Mutating a minibinder against a transposase zinc-finger domain

The target is the transposase IS204/IS1001/IS1096/IS1165 zinc-finger domain-containing protein from Candidatus Competibacteraceae, possibly just one domain of it.

Target sequence: MTENEVFEMILGIKEIQVDRVDWQDQSLHIHCSSIFEETLCPHCLKKRQVVNQTYERSFRDLPIAGKEVYVHLNQRQFYCPDCDRYFNESFSFVDPKRTMTRRYERYVYECCKASTIQKISAQEVNAH

Starting minibinder, 63 residues: NKGRRKALEERLADLQDSLEYVKENRREGSDEWLDSQGLTKQDAKEAIAKIKREIAEVKEALQ

The two are predicted to dock like this:
């Protein structure tokens, strides 16, 4: 099993493949690409494959073995001739225009919620 | 006329190509394609039905 295959399993994001993993002192950079060359236009539902341009994207994900994890990929912009519109491909693991994966956003939210509850409980004990 | 017929034939080919694309990816039973499209299994079924209706309309116009 290759390093890339191991990290594909760890990430568990089925629509992408891992192309390269860069190990740094405090962070892990996982470079990915989509496994699909084609997509459906979200307006007319027809198959489109003409890429107009790409955008480099980086997403913060859950830490692995104490290292900060960043997922890197090129997001493609497609053209739909029937709609005469450009559209960006979507990814199941991140909301549009966000720089954190959905699961990392959830993790941060839960950590903040837990910390707030702990502070409230301490205040109530002290007030008695 | 020849221009209209050519445009309808091109639209038909595009629709047939799109239909086969959705059917094949849905048939393979893989959730990763559905996730990449932001679709549920029901959404894919409805997309197939819509494309089939458009194909029928274009075929009627070509008669």
């Amino acid at each position: 099993m290759t390093e890339n295959e191991v990290f594909e399993m760890i990430l568990g994001i089925k629509e992408i493949q891992v192309d390269r993993v860069d190990w740094q002192d405090q962070s892990l950079h996982i470079h990915c690409s989509s496994i699909f060359e084609e997509t459906l236009c979200p307006h007319c539902l027809k198959k489109r494959q003409v890429v107009n341009q790409t955008y480099e994207r980086s997403f913060r994900d859950l830490p692995i073995a104490g290292k900060e994890v960043y997922v890197h990929l090129n997001q493609r912009q497609f053209y739909c001739p029937d709609c005469d519109r450009y559209f960006n491909e979507s990814f199941s693991f991140v909301d549009p225009k966000r720089t954190m994966t959905r699961r990392y956003e959830r993790y941060v939210y839960e950590c903040c919620k837990a910390s707030t509850i702990q502070k409230i409980s301490a205040q109530e004990v002290n007030a008695h | 006329n020849k221009g209209r017929r050519k445009a309808l034939e091109e639209r038909l080919a595009d629709l047939q190509d799109s239909l086969e694309y959705v059917k094949e990816n849905r048939r393979e039973g893989s959730d990763e394609w559905l996730d990449s499209q932001g679709l549920t299994k029901q959404d894919a079924k409805e997309a197939i039905a819509k494309i089939k209706r458009e194909i029928a309309e274009v075929k009627e116009a070509l008669q």

The site on the target takes in the strand residues Thr39, Leu40, Leu45, Lys46, Lys47 and Arg48, along with the loop residues Lys14, Glu15, Ile35, Phe36, Glu38, Cys44, Asp82, Ser90 and Ser92. All structures and binding outcomes here are computed, and none has been measured. Each mutation is made in the binder and judged against the parent sequence, meaning the best design so far. At first this is the starting design, which cannot be placed on the target with confidence.

1. The E54Q mutant's predicted affinity for the target decreases. The mutation removes a negative charge from helix 3 while keeping the side chain's size. Neither version has a reliable position on the target, so contacts cannot explain the drop.

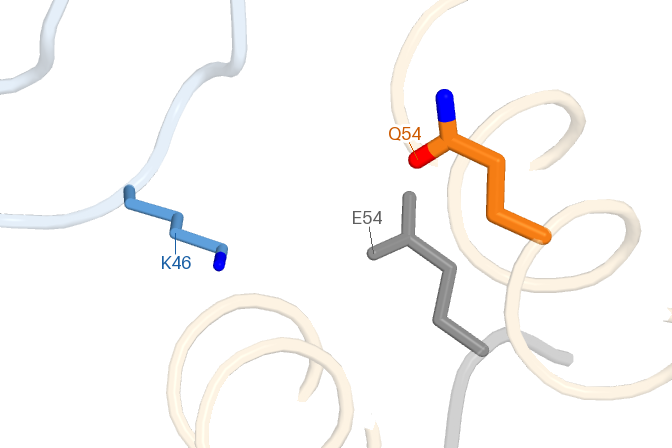
Close-up of E54Q near target Lys46, with the old side chain in gray, the new one in orange and target residues in blue. Here and below, any dashes link polar atoms that lie close in one sampled model; the text counts only contacts that most of the models share.

2. E54A is predicted to destabilize the complex. Alanine removes both the charge and most of the side chain, and the binder's placement is still uncertain. Neither neutral replacement improves on Glu54, for reasons the models do not reveal.

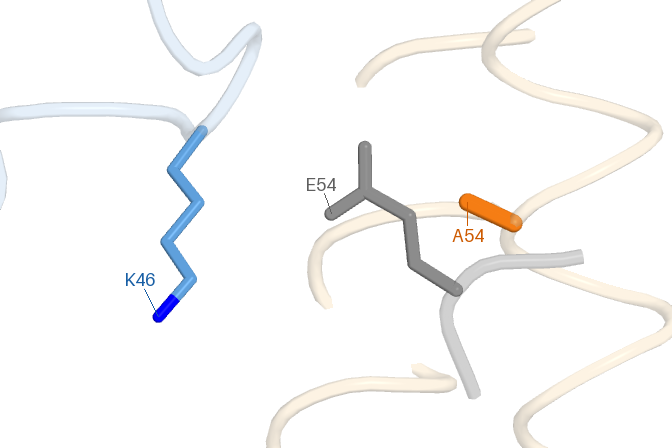
Close-up of E54A, with target Lys46.

3. With L39F, the binder is expected to bind less tightly. An aromatic ring replaces a branched aliphatic side chain in a binder loop. The extra hydrophobic bulk does not settle the binder onto the target, and there are no dependable contacts to compare.

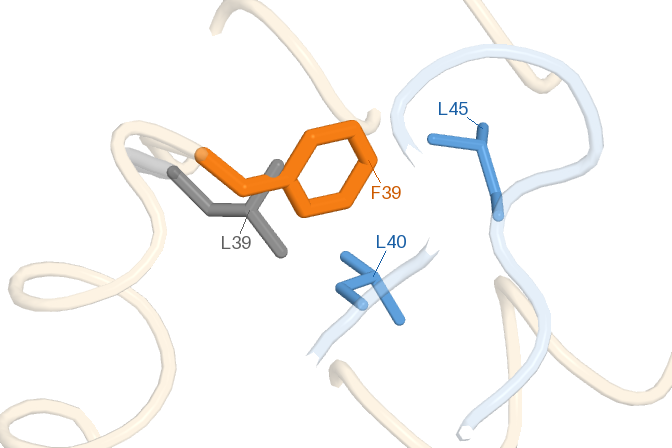
Close-up of L39F, with target Leu40 and Leu45.

4. As I read the prediction, D35K is a loss for binding. Reversing this charge on helix 2 leaves the binding geometry unresolved, so I cannot tie the loss to any particular charge pair.

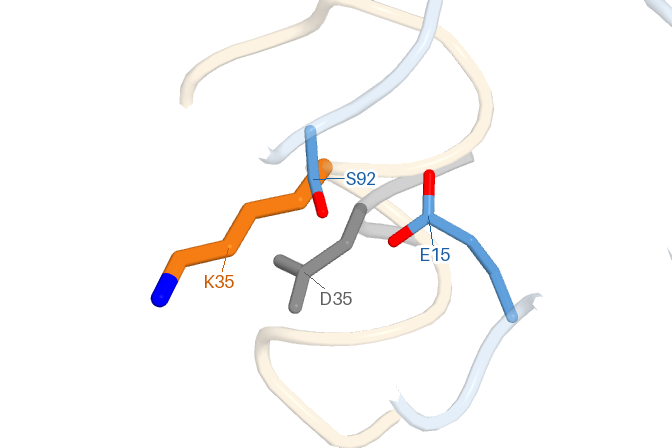
Close-up of D35K, with target Glu15 and Ser92.

5. The I51F mutant's predicted affinity increases greatly. The binder now takes a well-defined position, with Phe51 on helix 3 resting against target Leu45 and Lys46. The broad ring probably suits the nonpolar surface formed by the leucine and the hydrocarbon stem of the lysine. I51F is carried forward into the parent sequence.

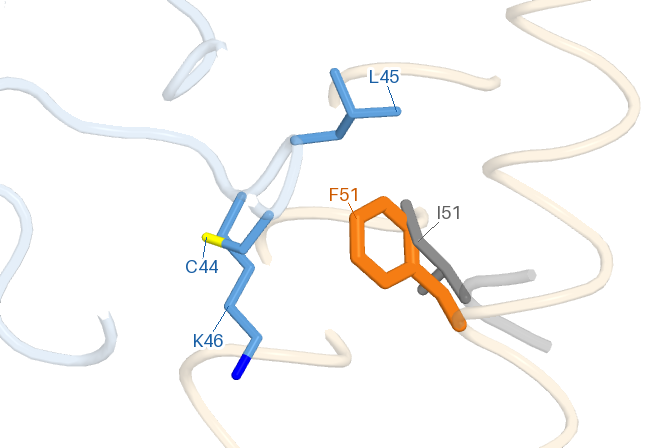
Close-up of I51F, with target Cys44, Leu45 and Lys46.

6. Y21F is predicted to destabilize the complex severely. Tyr21, on helix 1, lies against target Glu38, Leu40 and Lys47 and hydrogen-bonds to the backbone of Glu38. Phenylalanine keeps the ring contacts but has no hydroxyl to make that bond, and binder Gln37 also loses its packing against target Leu40. I infer that the hydroxyl helps hold this part of the interface in register.

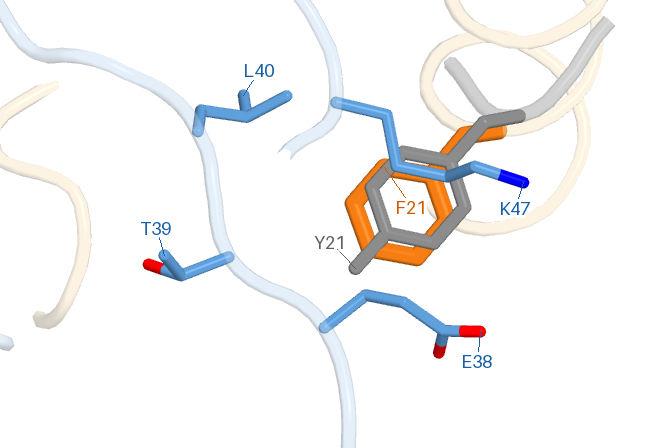
Close-up of Y21F, with target Glu38, Thr39, Leu40 and Lys47.

7. With D14R, the modelled binder binds far less tightly. Asp14, on helix 1, forms a salt bridge with target Arg48, although it also sits near the like-charged target Asp82. With arginine there is no longer a trustworthy placement. Giving up the bridge and facing Arg48 with a positive charge probably outweighs any attraction to Asp82.

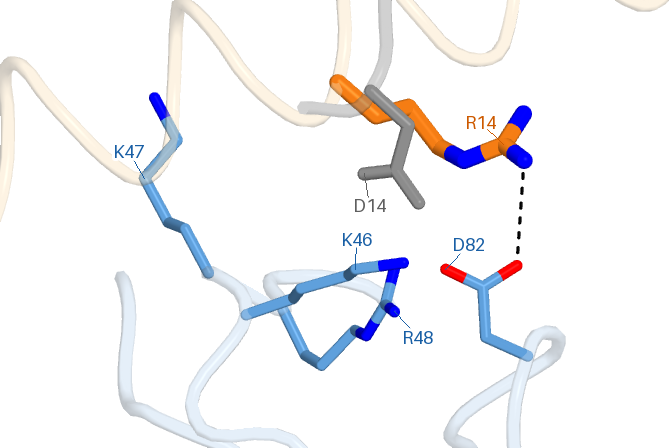
Close-up of D14R, with target Lys46, Lys47, Arg48 and Asp82.

8. On the computed evidence, F51M is a large loss for binding. The Phe51 contacts with target Leu45 and Lys46 give way to an uncertain arrangement of the two chains. Methionine is hydrophobic but flexible and lacks a flat face, which suggests that shape matters here as well.

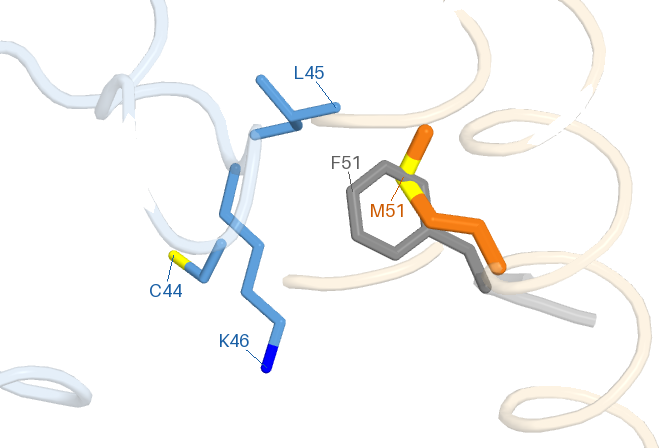
Close-up of F51M, with target Cys44, Leu45 and Lys46.

9. The E32L mutant's predicted affinity increases. Glu32, on helix 2, touches only target Lys14, whereas leucine keeps that contact and also reaches target Glu15 and Phe36. It likely benefits from covering the aromatic ring and the stems of the charged residues, and removing an acid near Glu15 may help too. E32L joins I51F in the parent sequence.

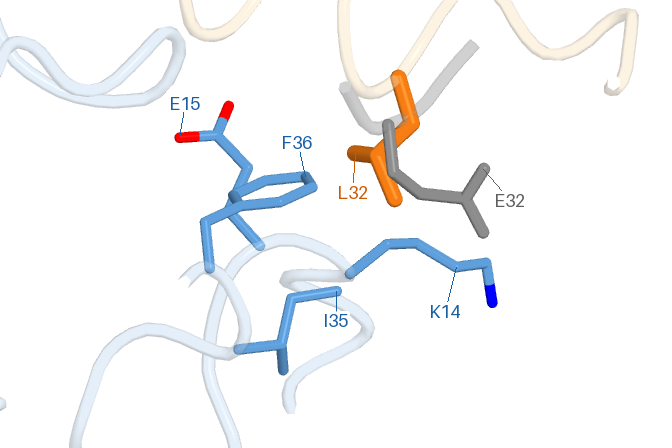
Close-up of E32L, with target Lys14, Glu15, Ile35 and Phe36.

10. F51S is predicted to destabilize the complex greatly. The small, polar serine makes no lasting contact with the target, giving up the ring's hold on Leu45 and Lys46. A salt bridge appears between binder Asp17 and target Lys47, but it evidently cannot make up for the lost packing.

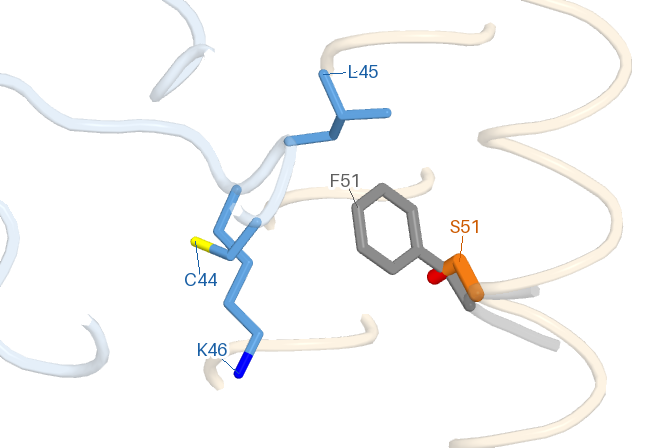
Close-up of F51S, with target Cys44, Leu45 and Lys46.

11. With L39I, the binder is expected to bind about as tightly as before. Both isomers only graze target Leu40 and Leu45, so the branching of this loop side chain seems to matter little. Binder Ala47 gains a contact with target Leu45, without clear benefit. The parent sequence keeps Leu39.

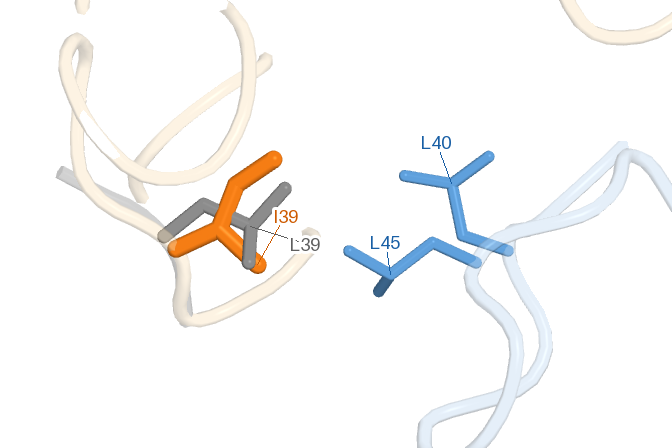
Close-up of L39I, with target Leu40 and Leu45.

12. I read A44L as a predicted loss for binding. Neither alanine nor leucine at this helix 3 position engages the target consistently. Binder Leu39 settles more fully against target Leu45 in the mutant, so the contacts do not account for the decline.

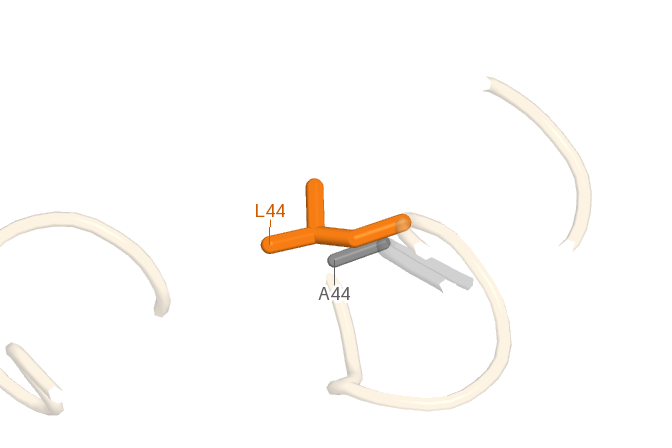
Close-up of A44L, with no target residue near enough to be drawn.

13. The L39A mutant's predicted affinity decreases. Alanine gives up the light contact that Leu39 makes with target Leu40 and Leu45, and although binder Ala47 again meets Leu45, it does not compensate. With isoleucine tolerated and phenylalanine unfavorable in the starting design, a medium-sized aliphatic side chain seems to fit best.

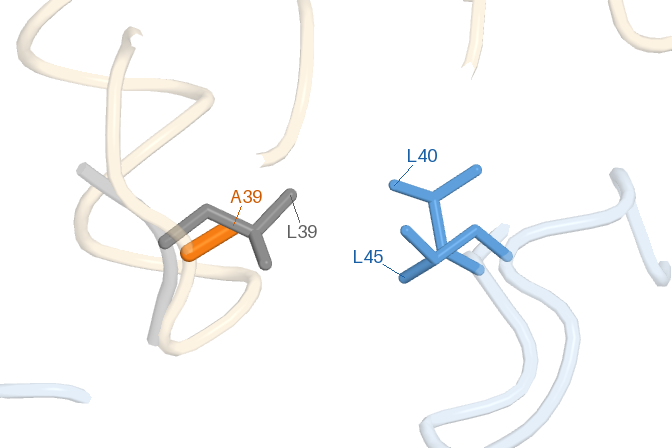
Close-up of L39A, with target Leu40 and Leu45.

14. Y21W is predicted to destabilize the complex sharply. The binder loses its defined position, and with it the contacts Tyr21 makes with target Glu38, Leu40 and Lys47. Tryptophan can donate a hydrogen bond, but from a different place on a larger ring. Together with Y21F, this suggests a need for both tyrosine's shape and its hydroxyl.

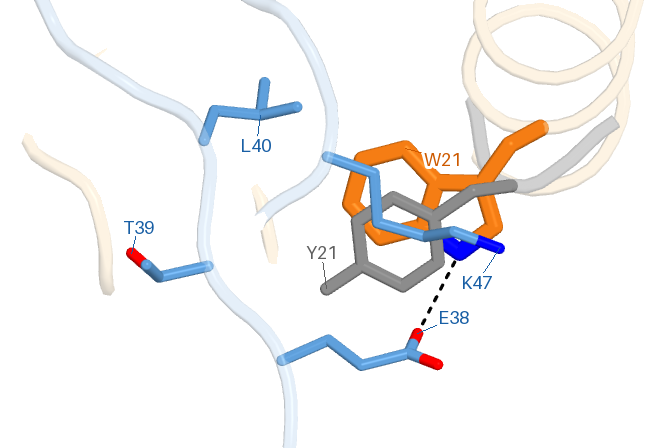
Close-up of Y21W, with target Glu38, Thr39, Leu40 and Lys47.

15. With D14W, the binder is expected to bind much less tightly. A bulky neutral ring cannot replace the salt bridge to target Arg48, and no convincing docking remains. Both replacements for Asp14 are larger and lack its negative charge, so lost pairing, crowding or both could be responsible.

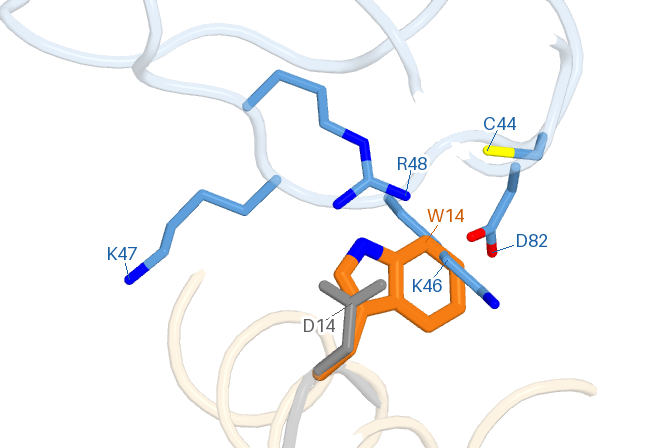
Close-up of D14W laid onto the parent sequence's pose, with target Cys44, Lys46, Lys47, Arg48 and Asp82.

16. By the prediction, F51E is a major loss for binding. Glutamate could in principle pair with target Lys46, but the mutant finds no reliable placement. This spot appears to reward covering Leu45 and the lysine's stem more than matching the lysine's charge.

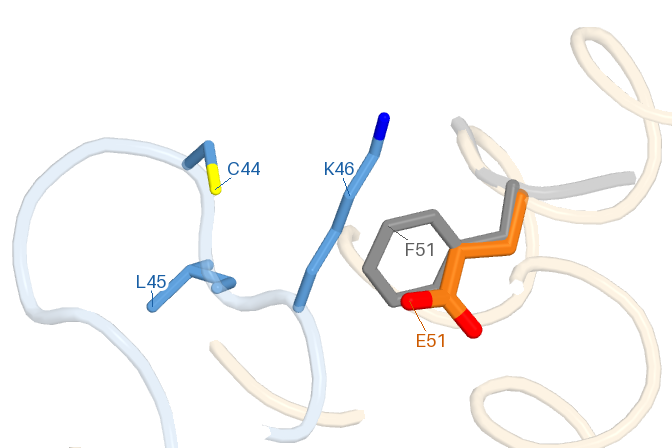
Close-up of F51E laid onto the parent sequence's pose, with target Cys44, Leu45 and Lys46.

17. The S18P mutant's predicted affinity falls steeply. Ser18, on helix 1, nestles against target Lys46 and hydrogen-bonds to the backbone of Lys47. With proline the binding geometry becomes uncertain. Proline has no hydroxyl and may also distort the helix that carries Asp14 and Tyr21, and this mutant cannot separate the two effects.

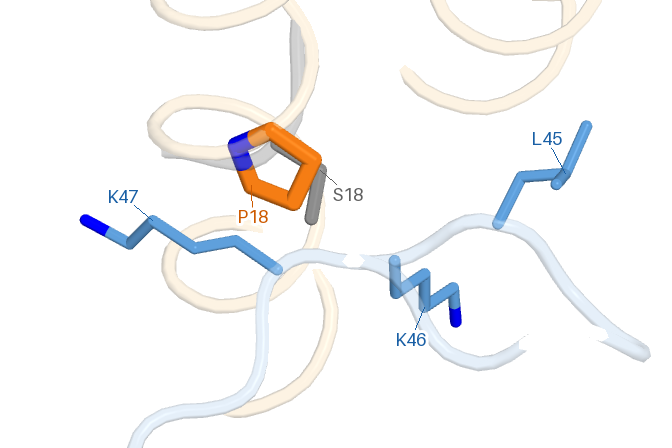
Close-up of S18P laid onto the parent sequence's pose, with target Leu45, Lys46 and Lys47.

18. F51Y is predicted to destabilize the complex heavily. Tyrosine only adds a hydroxyl to the ring that lies against target Leu45 and Lys46, yet the binder can no longer be positioned confidently. The hydroxyl may lack room or a hydrogen-bond partner here, in contrast to position 21.

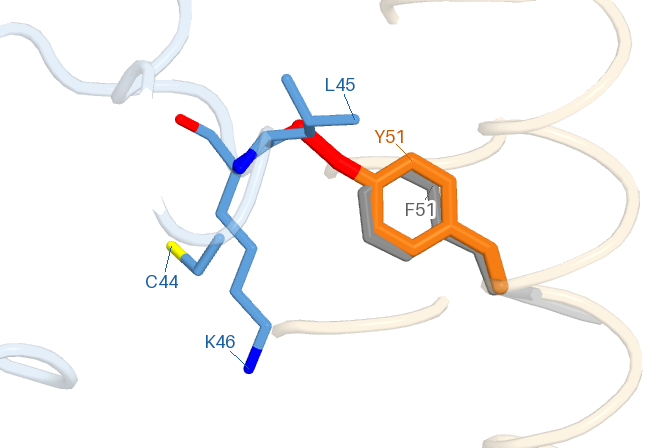
Close-up of F51Y, with target Cys44, Leu45 and Lys46.

19. With G38Q, the modelled binder binds far less tightly. Gly38 has no persistent contact with the target, so lost contacts do not explain why the mutant's placement becomes unreliable. Glycine may allow a backbone turn in this loop that glutamine resists, helping to position the neighboring binder Gln37.

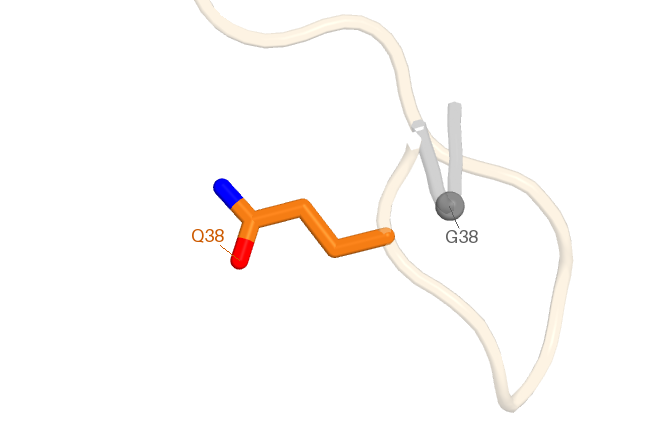
Close-up of G38Q laid onto the parent sequence's pose, with no target residue near enough to be drawn.

The best design is E32L/I51F. It is predicted to bind far better than the starting design, through a confidently modelled interface.

Final sequence: NKGRRKALEERLADLQDSLEYVKENRREGSDLWLDSQGLTKQDAKEAIAKFKREIAEVKEALQ

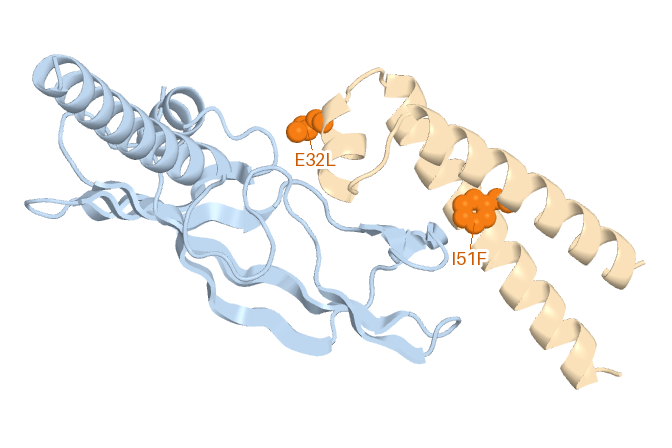
The whole final complex, with the target in pale blue, the binder in pale orange and the side chains that differ from the start as orange spheres.

The predictions favor a binder that combines close-fitting nonpolar contacts with precisely placed polar groups. On helix 3, position 51 calls for phenylalanine against target Leu45 and Lys46, where isoleucine, methionine, serine, glutamate and tyrosine all fare far worse. On helix 2, leucine is favored over glutamate at position 32, beside target Lys14, Glu15 and Phe36. Helix 1 supplies the small acid Asp14 for target Arg48, Ser18 for the backbone of target Lys47, and Tyr21 for both packing and a hydrogen bond to the backbone of target Glu38.

Other binder residues complete the modelled interface, though no mutant tests them. Leu15 meets target Lys46, Val22 meets Leu40, and Trp33 covers Phe36 and Leu40. Ser36 lies against target Glu15 and Phe36 and makes a backbone hydrogen bond with Ser90, while Gln37 hydrogen-bonds to target Thr39 and the backbone of Leu40. Binder Arg11 remains close to the like-charged target Lys46.

In the binder's loop, the predictions favor glycine at 38 and leucine or isoleucine at 39. They argue against arginine or tryptophan at 14, proline at 18, either of the other nonpolar aromatic rings tried at 21, and leucine at 44, where the added bulk reaches nothing on the target.